Designing a minibinder against a DUF4440 protein

A tyrosine, touched by two prolines of the starting binder, is the landmark of this site. It belongs to our target, a DUF4440 domain-containing protein from Pseudomonadota, and the binder is a minibinder of 64 residues. Every structure and binding outcome here is a computer prediction, not a measurement.

The target sequence: MKKWSLSLLLCAVAGSVHATDDAALTATIAKLDTDMFNAFNQCDKPGQLDRYASYFDTNIEFYHDNGGVTWTRDAMIANTRNNVCGNYRRELVPGSLKVVPVKDFGAIATGSHIFCEFSNNKCEGIAEFTIIWRLRDGGWQITRALSYGHRANK

The starting binder: DDPDIEEEVMLIPMQNVGPARIRIRRHKRTGEVEVTIEVKAANEEDAREVLEGAARAARRELAR

This is the structural model for those sequences.
């Protein structure tokens, strides 16, 4: 009578991708967007422009449909110091943020944002954005940012 | 002032060259259009580039 030992260990690994994983990524990117633009919006204050800069890869490419391309972080931060700080701020349009994971890399964030001048408190500009977030050992950094479709905020 | 005039203002925050503000006034009855572009830039070359970007934005808006 032949007896074979059942040494079969069936590990049913239920590795499932849930909507909560997508929601968690979206919440992470939404917080990064908020924290980064809090620094942008206060970049005339001590330390805030450096905090804003820390979100970007050294070789960031920034694309503006009306203003053209900025090729480095140093150039983009110099431009922000000269043209933005103390002049206007950015707000994310509520509910517009969409986040898509990029396999083995990070995430694509898209949405709409408005621009408001400090001098008159009017928010007369709106555009779409695309931001490419990279996840590495040191956290999240932006490698490409696009702001386009700039128009009147009706 | 004139109730037949529709006014639209847009801010174009061109971080790399400077901001522009564009005001478009449309006369509903006659179709007359007035476009005002205000730019601020550090020098003449940047002012040229800001103006080019603002004109593109204004033309896009007028085509809608």

The landmark is target Tyr88, and the prolines are binder Pro13 and Pro19. The binder's first strand runs past target Ala152, Glu124, Phe115 and His64, then turns through a loop into its second strand. All mutations are in the binder, and each variant is made from, and compared with, the best design so far.

1. Should we prioritize Leu11→Phe when choosing which binders to make? Yes, predicted binding rises. Leucine, in the first strand, rests against target Phe115, Glu117 and Glu124 and makes a backbone-to-backbone hydrogen bond with Glu124. Phenylalanine keeps all this and also reaches target Tyr88, so the larger ring probably fills out an aromatic patch. We carry Phe11 forward.

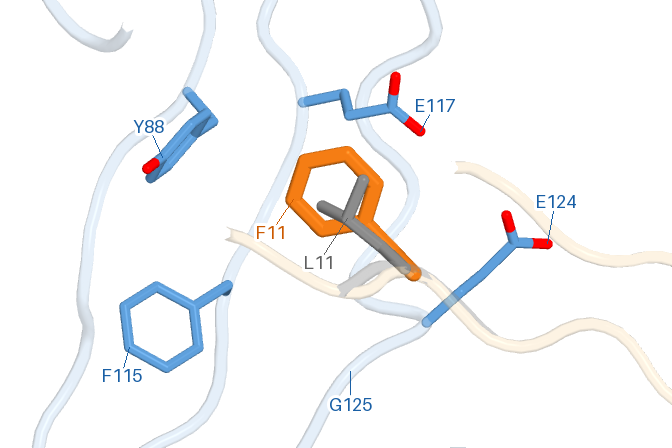
Leu11→Phe beside target Tyr88, Phe115, Glu117 and Glu124, with the old side chain gray, the new one orange and target residues blue. In every panel, a dashed line is a polar contact in that particular model; only those that persist from model to model count as bonds in the text.

2. After Glu8→Tyr, Met10→Gln, Val17→Leu and Pro19→Met, does the binder bind more or less avidly? More avidly, the prediction says. Tyr8 gives up a salt bridge to target Lys154 but stays against Ala152, and Gln10 adds a hydrogen bond to the backbone of target His150. In the second strand, Leu17 settles on target Gly67, which valine only grazed, and Met19 touches target Asn87 as well as Tyr88. Binder Lys40 gains a hydrogen bond to Asn87, while binder Ile12 and Met14 lose some packing. We cannot apportion the credit from this variant, and all four mutations are kept.

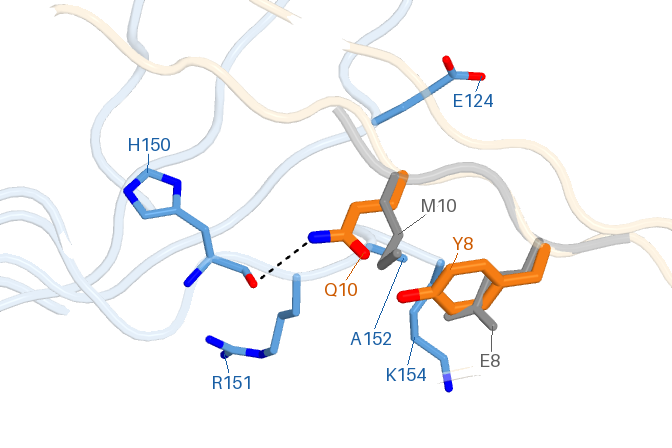
Met10→Gln and Glu8→Tyr, with target His150, Arg151, Ala152 and Lys154.

3. How would you characterise the impact of Phe11→Tyr, Ile12→Ala, Gly18→Asn and Met19→Val on the bound state? It is predicted to be severely destabilised. The variant cannot be placed on the target with confidence, so there are no new contacts to read. Previously, Phe11 and Met19 both lay against target Tyr88, Ile12 touched target Asn66, and Gly18 brushed target Asn83. Disturbing both strands at once may be too much, but no single mutation can be blamed.

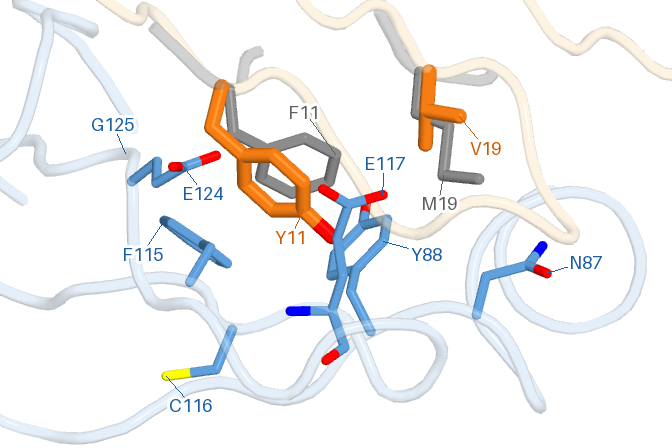
Phe11→Tyr and Met19→Val, with the variant laid onto the earlier design's pose near target Asn87, Tyr88 and Phe115.

4. With Met19→Pro, is binding tightened or loosened? Loosened, in the prediction. Restoring the original proline keeps the contact with target Tyr88 but loses Asn87, although binder Met14 regains target Gly67. Methionine's longer, flexible side chain seems better able to span Asn87 and Tyr88, which suggests that it contributed to the gain in variant 2. Met19 stays.

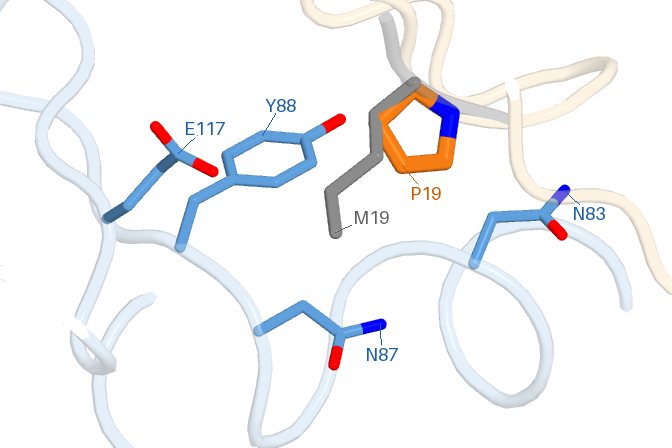
Met19→Pro, with target Asn87 and Tyr88.

5. Does Gln10→Phe deserve priority? No, predicted binding falls. The ring lies against target Arg151 and Ala152, as glutamine does, but cannot donate a hydrogen bond to the backbone of target His150. New packing by binder Tyr8, Ile12 and Met14 does not make up the difference. A polar side chain may simply suit this stretch of target backbone better, and we keep Gln10.

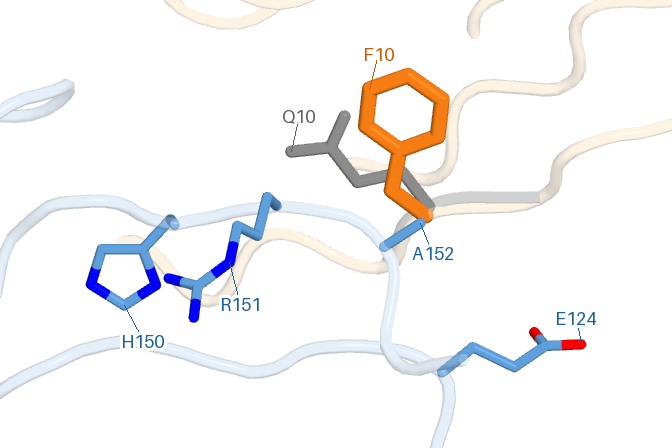
Gln10→Phe, with target His150, Arg151 and Ala152.

6. After Arg21→Lys, is the target bound more or less avidly? Apparently neither; predicted binding is about the same. From the second strand, either side chain forms salt bridges with target Glu117 and Glu124, and binder Met14 picks up target His64 to no evident effect. A positive charge of either shape seems to serve beside these acids. The best design so far retains Arg21.

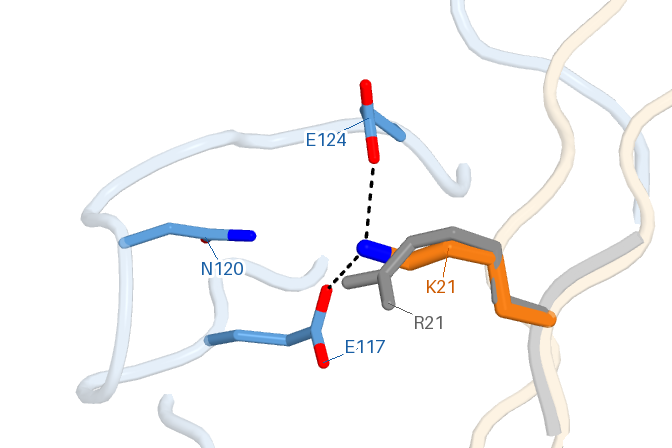
Arg21→Lys, with target Glu117 and Glu124.

7. What do Gln10→Phe, Gln15→Asp, Lys40→Arg and Ala55→Leu do to the bound state? They greatly destabilise the modelled complex. In the loop, Gln15 lies against target Phe62 and Val84, hydrogen-bonds to Thr80, and uses its backbone to bond to Asn83. The shorter, charged aspartate keeps only Phe62. Phe10 again lacks the bond to target His150, and binder Tyr8 leaves Ala152. Arg40 preserves the bond to target Asn87, and helix position 55 has no lasting target contact with either residue. Asp15 is a plausible culprit, but it is not isolated, and Phe10 is already unfavorable alone.

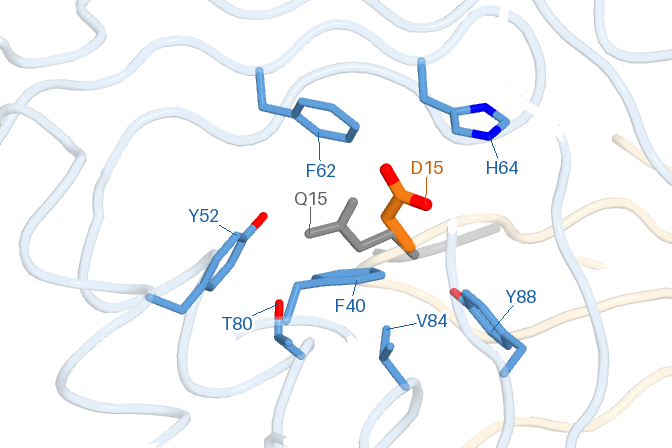
Gln15→Asp, with target Phe62, Thr80 and Val84.

8. Does Gln15→Gly tighten or loosen binding? It loosens it, by the look of the prediction. Glycine keeps the backbone hydrogen bond to target Asn83, but with no side chain it loses Phe62, Val84 and Thr80. Glutamine probably fits because its stem can lie on nonpolar surface while its amide reaches the threonine. Glycine may also make the loop floppier. Gln15 stays.

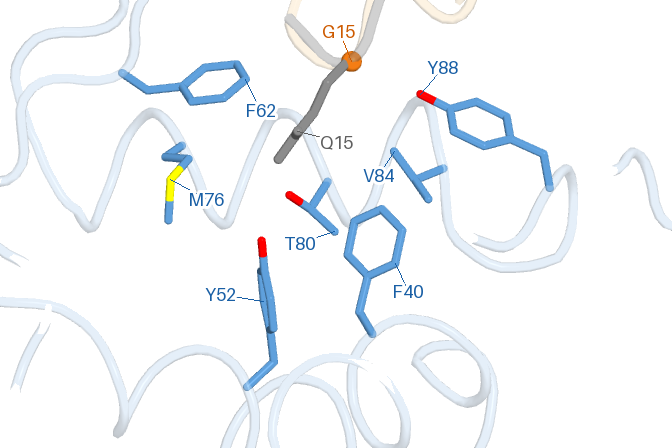
Gln15→Gly, with target Phe62, Thr80 and Val84.

9. Should we prioritize a binder carrying Ile12→Asn, Pro13→Met, Gln15→Met and Ala42→Asn? No, predicted binding falls steeply. Asn12 leaves target Asn66 and hovers near Tyr88 and Phe115. Met13 abandons those rings for target His64 and Asn66, keeping His150, while Met15 loses glutamine's contacts and only skims its new neighbors. This exchange of partners suggests that the strand has slipped. Asn42 touches target Asn82 and binder Asn16 gains hydrogen bonds, but binder Gln10 and Lys40 lose theirs. We cannot tell which mutation causes the shift.

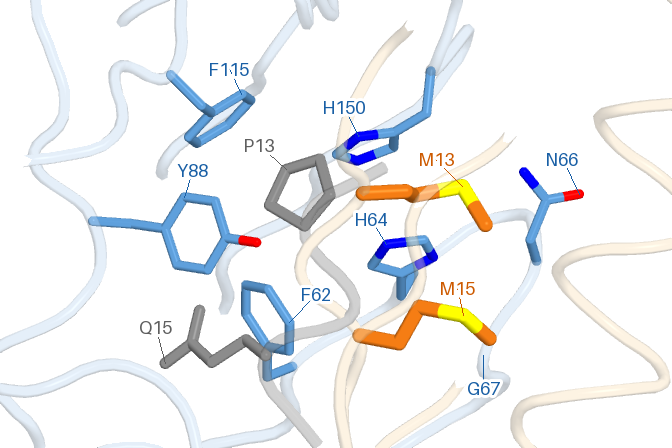
Gln15→Met and Pro13→Met, with target Phe62, His64, Asn66, Tyr88, Phe115 and His150.

10. After Met14→Asn, does the binder hold the target more or less avidly? More avidly, as modelled. Methionine, at the end of the first strand, touches only target Asn66. Asparagine keeps that contact, adds target His64, and hydrogen-bonds to the backbone of Asn66. Nearby, binder Asn16 gains packing on target Phe62 and hydrogen bonds to Thr70 and the backbone of Gly68. The small amide seems to suit this polar edge and help seat the loop. Asn14 joins the best design so far.

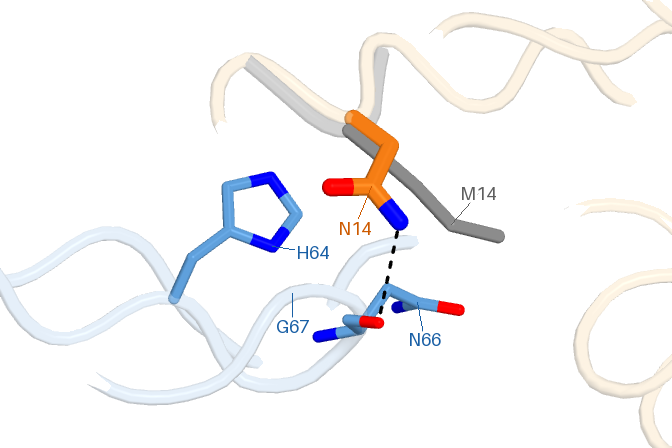
Met14→Asn, with target His64, Asn66 and Gly67.

11. How does Ile12→Tyr affect the bound state? It is predicted to destabilise it. Both side chains touch target Asn66, but with tyrosine present, binder Asn14 no longer packs against that residue. Positions 12 and 14 should share a face of the strand, so a ring may crowd its neighbor. Isoleucine's branched shape also favors a strand, and we keep it.

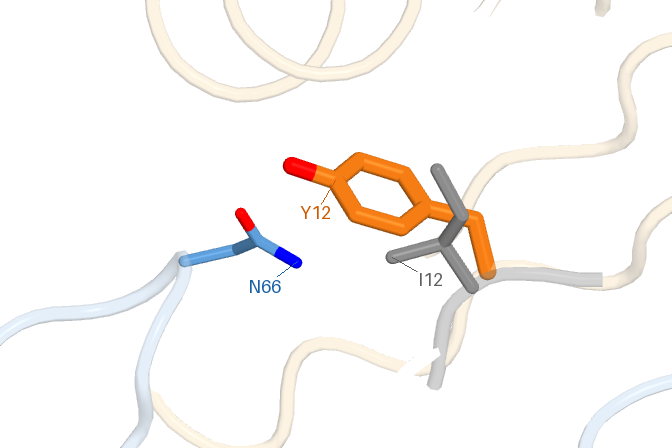
Ile12→Tyr, with target Asn66.

12. With Phe11→Ser, is binding tightened or loosened? Greatly loosened, the prediction says. Serine keeps the backbone pairing and contact with target Glu124 and adds a hydrogen bond to the backbone of Gly125, but it loses Tyr88, Phe115 and Glu117. Binder Pro13 and Asn14 also lose packing, while Met19 picks up target Glu117. A new hydrogen bond seems poor payment for uncovering the aromatic patch, so Phe11 stays.

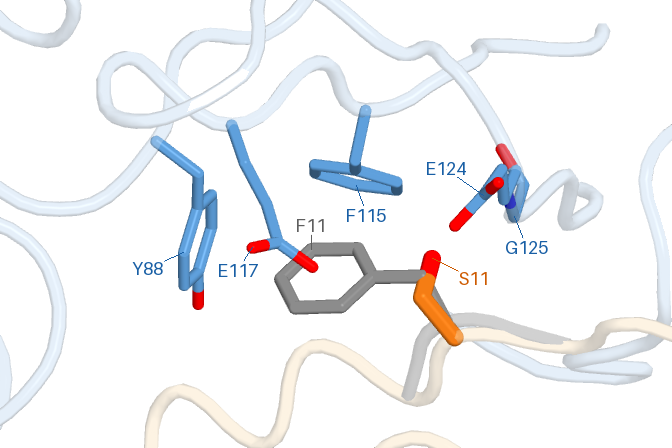
Phe11→Ser, with target Tyr88, Phe115, Glu124 and Gly125.

13. Should we prioritize Gln15→Gly now that the binder carries Asn14? No, predicted binding falls sharply. The contacts with target Phe62, Val84 and Thr80 vanish as before, and this time the backbone hydrogen bond moves from target Asn83 to His64. The penalty is larger than in variant 8, perhaps because the loop beside Asn14 depends more on its glutamine anchor, which we retain.

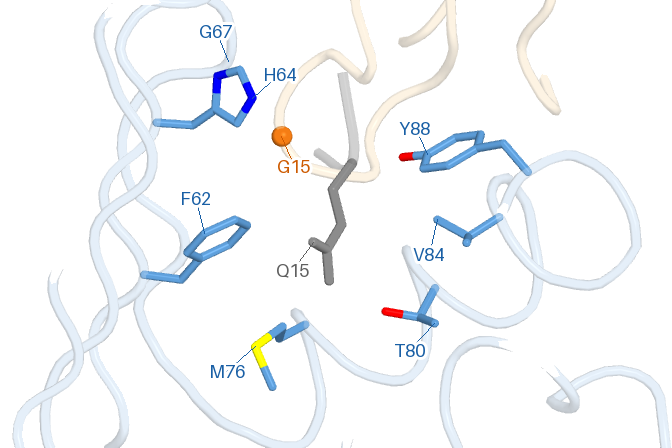
Gln15→Gly, with target Phe62, His64, Thr80 and Val84.

14. After Val9→Thr, is binding more or less avid? Seemingly neither; the prediction hardly moves. These similarly shaped side chains both rest on target Glu124 from the first strand. Binder Gln10 loses its hydrogen bond to target His150 without evident cost, so that bond may not be the whole explanation for variant 5. We stay with Val9.

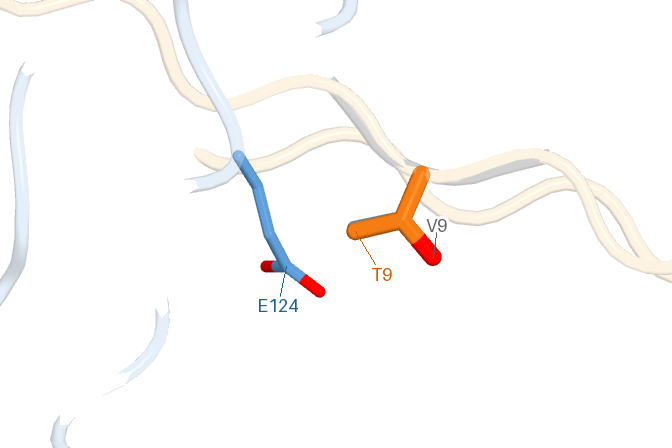
Val9→Thr, with target Glu124.

15. How would you characterise the impact of Phe11→Ile, Asn14→Tyr, Gln15→Met and Ala42→Leu? The computed bound state is strongly destabilised. Ile11 gains target Gly125 but misses Tyr88, as leucine did. Tyr14 trades target His64 for Gly67 and loses the hydrogen bond to Asn66, and binder Asn16 gives up its gains from variant 10. Met15 reaches target Phe115 and bonds to Tyr88 through its backbone, but lacks the bond to Thr80. Leu42, like alanine, touches target Asn82. Nonpolar contact apparently cannot replace the polar network, though the mutations' separate effects are unknown.

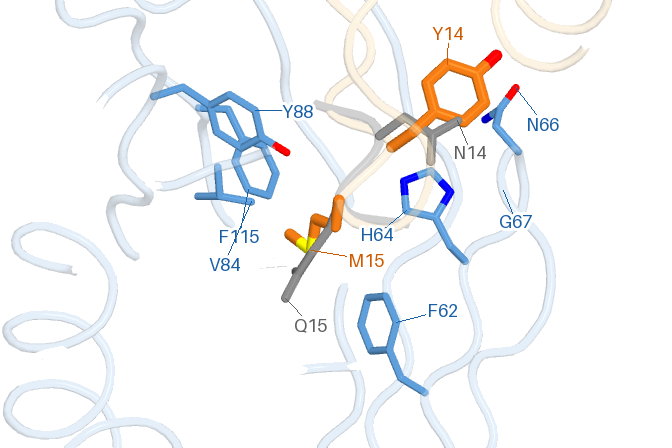
Gln15→Met and Asn14→Tyr, with target Phe62, His64, Asn66, Val84 and Phe115.

16. Does Ile12→His tighten or loosen binding? It is expected to loosen it. Histidine still touches target Asn66, but binder Asn14 again loses its packing there, and binder Gln10 loses its bond to target His150. Two different rings now give the same result, supporting the idea that isoleucine's shape sits better beside Asn14. Ile12 stays.

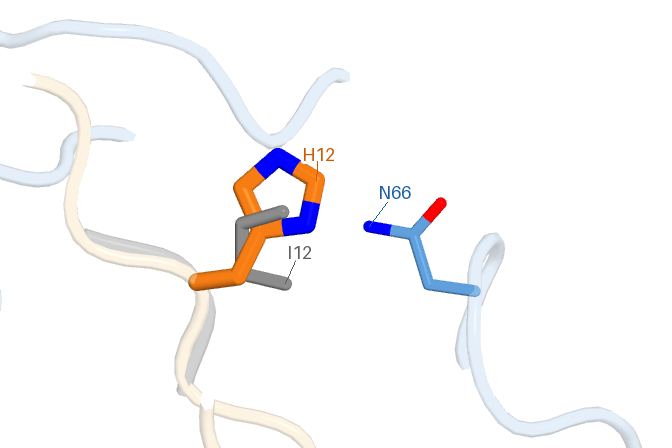
Ile12→His, with target Asn66.

17. Should Phe11→Asn be a priority? No, predicted binding drops a long way. Asparagine keeps the pairing with target Glu124 and hydrogen-bonds to the backbones of Phe115 and Gly125, but no longer covers Tyr88, Phe115 or Glu117. Binder Asn14 loses packing on target Asn66, Met19 swaps target Asn87 for Glu117, and Arg21 loses its salt bridge to Glu117. As with serine, polar bonds seem no substitute for the ring, which we keep.

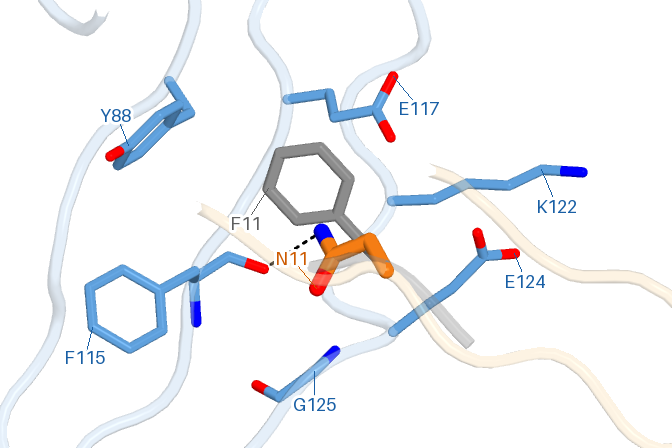
Phe11→Asn, with target Tyr88, Phe115, Glu124 and Gly125.

18. After Pro13→Asp, does the binder bind more or less avidly? Less avidly, according to the prediction. Aspartate keeps the backbone hydrogen bond to target His64 and the contacts with Tyr88 and Phe115, and it hydrogen-bonds to His150 where proline packs against it. The contacts alone do not explain the loss. Placing a charge among aromatic rings may be costly, as may giving up proline's rigidity. Pro13 stays.

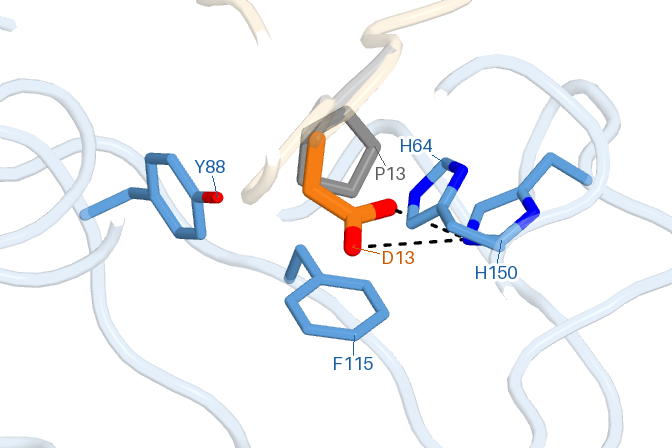
Pro13→Asp, with target His64, Tyr88, Phe115 and His150.

The best design overall is variant 10, which carries Glu8→Tyr, Met10→Gln, Leu11→Phe, Met14→Asn, Val17→Leu and Pro19→Met. Its modelled interface is confident, and it is predicted to bind far better than the starting binder.

Its sequence: DDPDIEEYVQFIPNQNLGMARIRIRRHKRTGEVEVTIEVKAANEEDAREVLEGAARAARRELAR

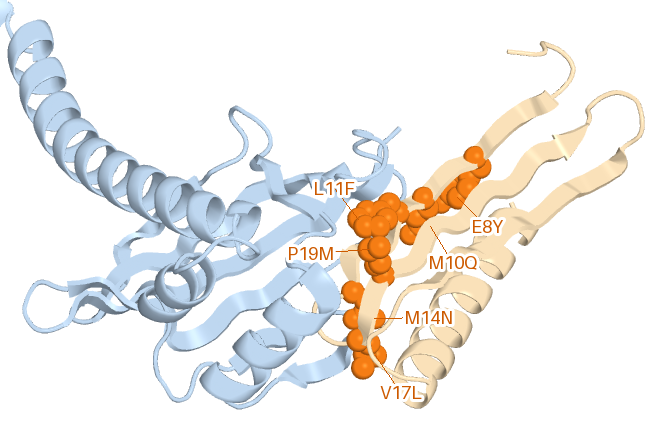
The whole final complex, with the target pale blue, the binder pale orange, and side chains that differ from the start shown as orange spheres.

What, then, does this target want? The predictions favor a strand that pairs with target Glu124 and covers Tyr88 and Phe115 with nonpolar side chains: phenylalanine at binder position 11 and proline at 13, with methionine at 19 spanning target Asn87 and Tyr88. Around the loop they favor amides, with binder Asn14 against target His64 and Asn66, and Gln15 reaching target Phe62, Thr80 and Val84. Binder Asn16 adds hydrogen bonds, though it is never varied. Glutamine is preferred to phenylalanine at 10, while valine or threonine serves at 9 and arginine or lysine at 21. Tyr8 and Leu17 are never tested alone.

The predictions argue most strongly against small polar residues at binder position 11 and glycine at 15, and also against rings at 12, aspartate at 13 and proline at 19. In these models, extra hydrogen bonds accompany a gain along the target's polar edge, but not where they displace packing on its aromatic patch.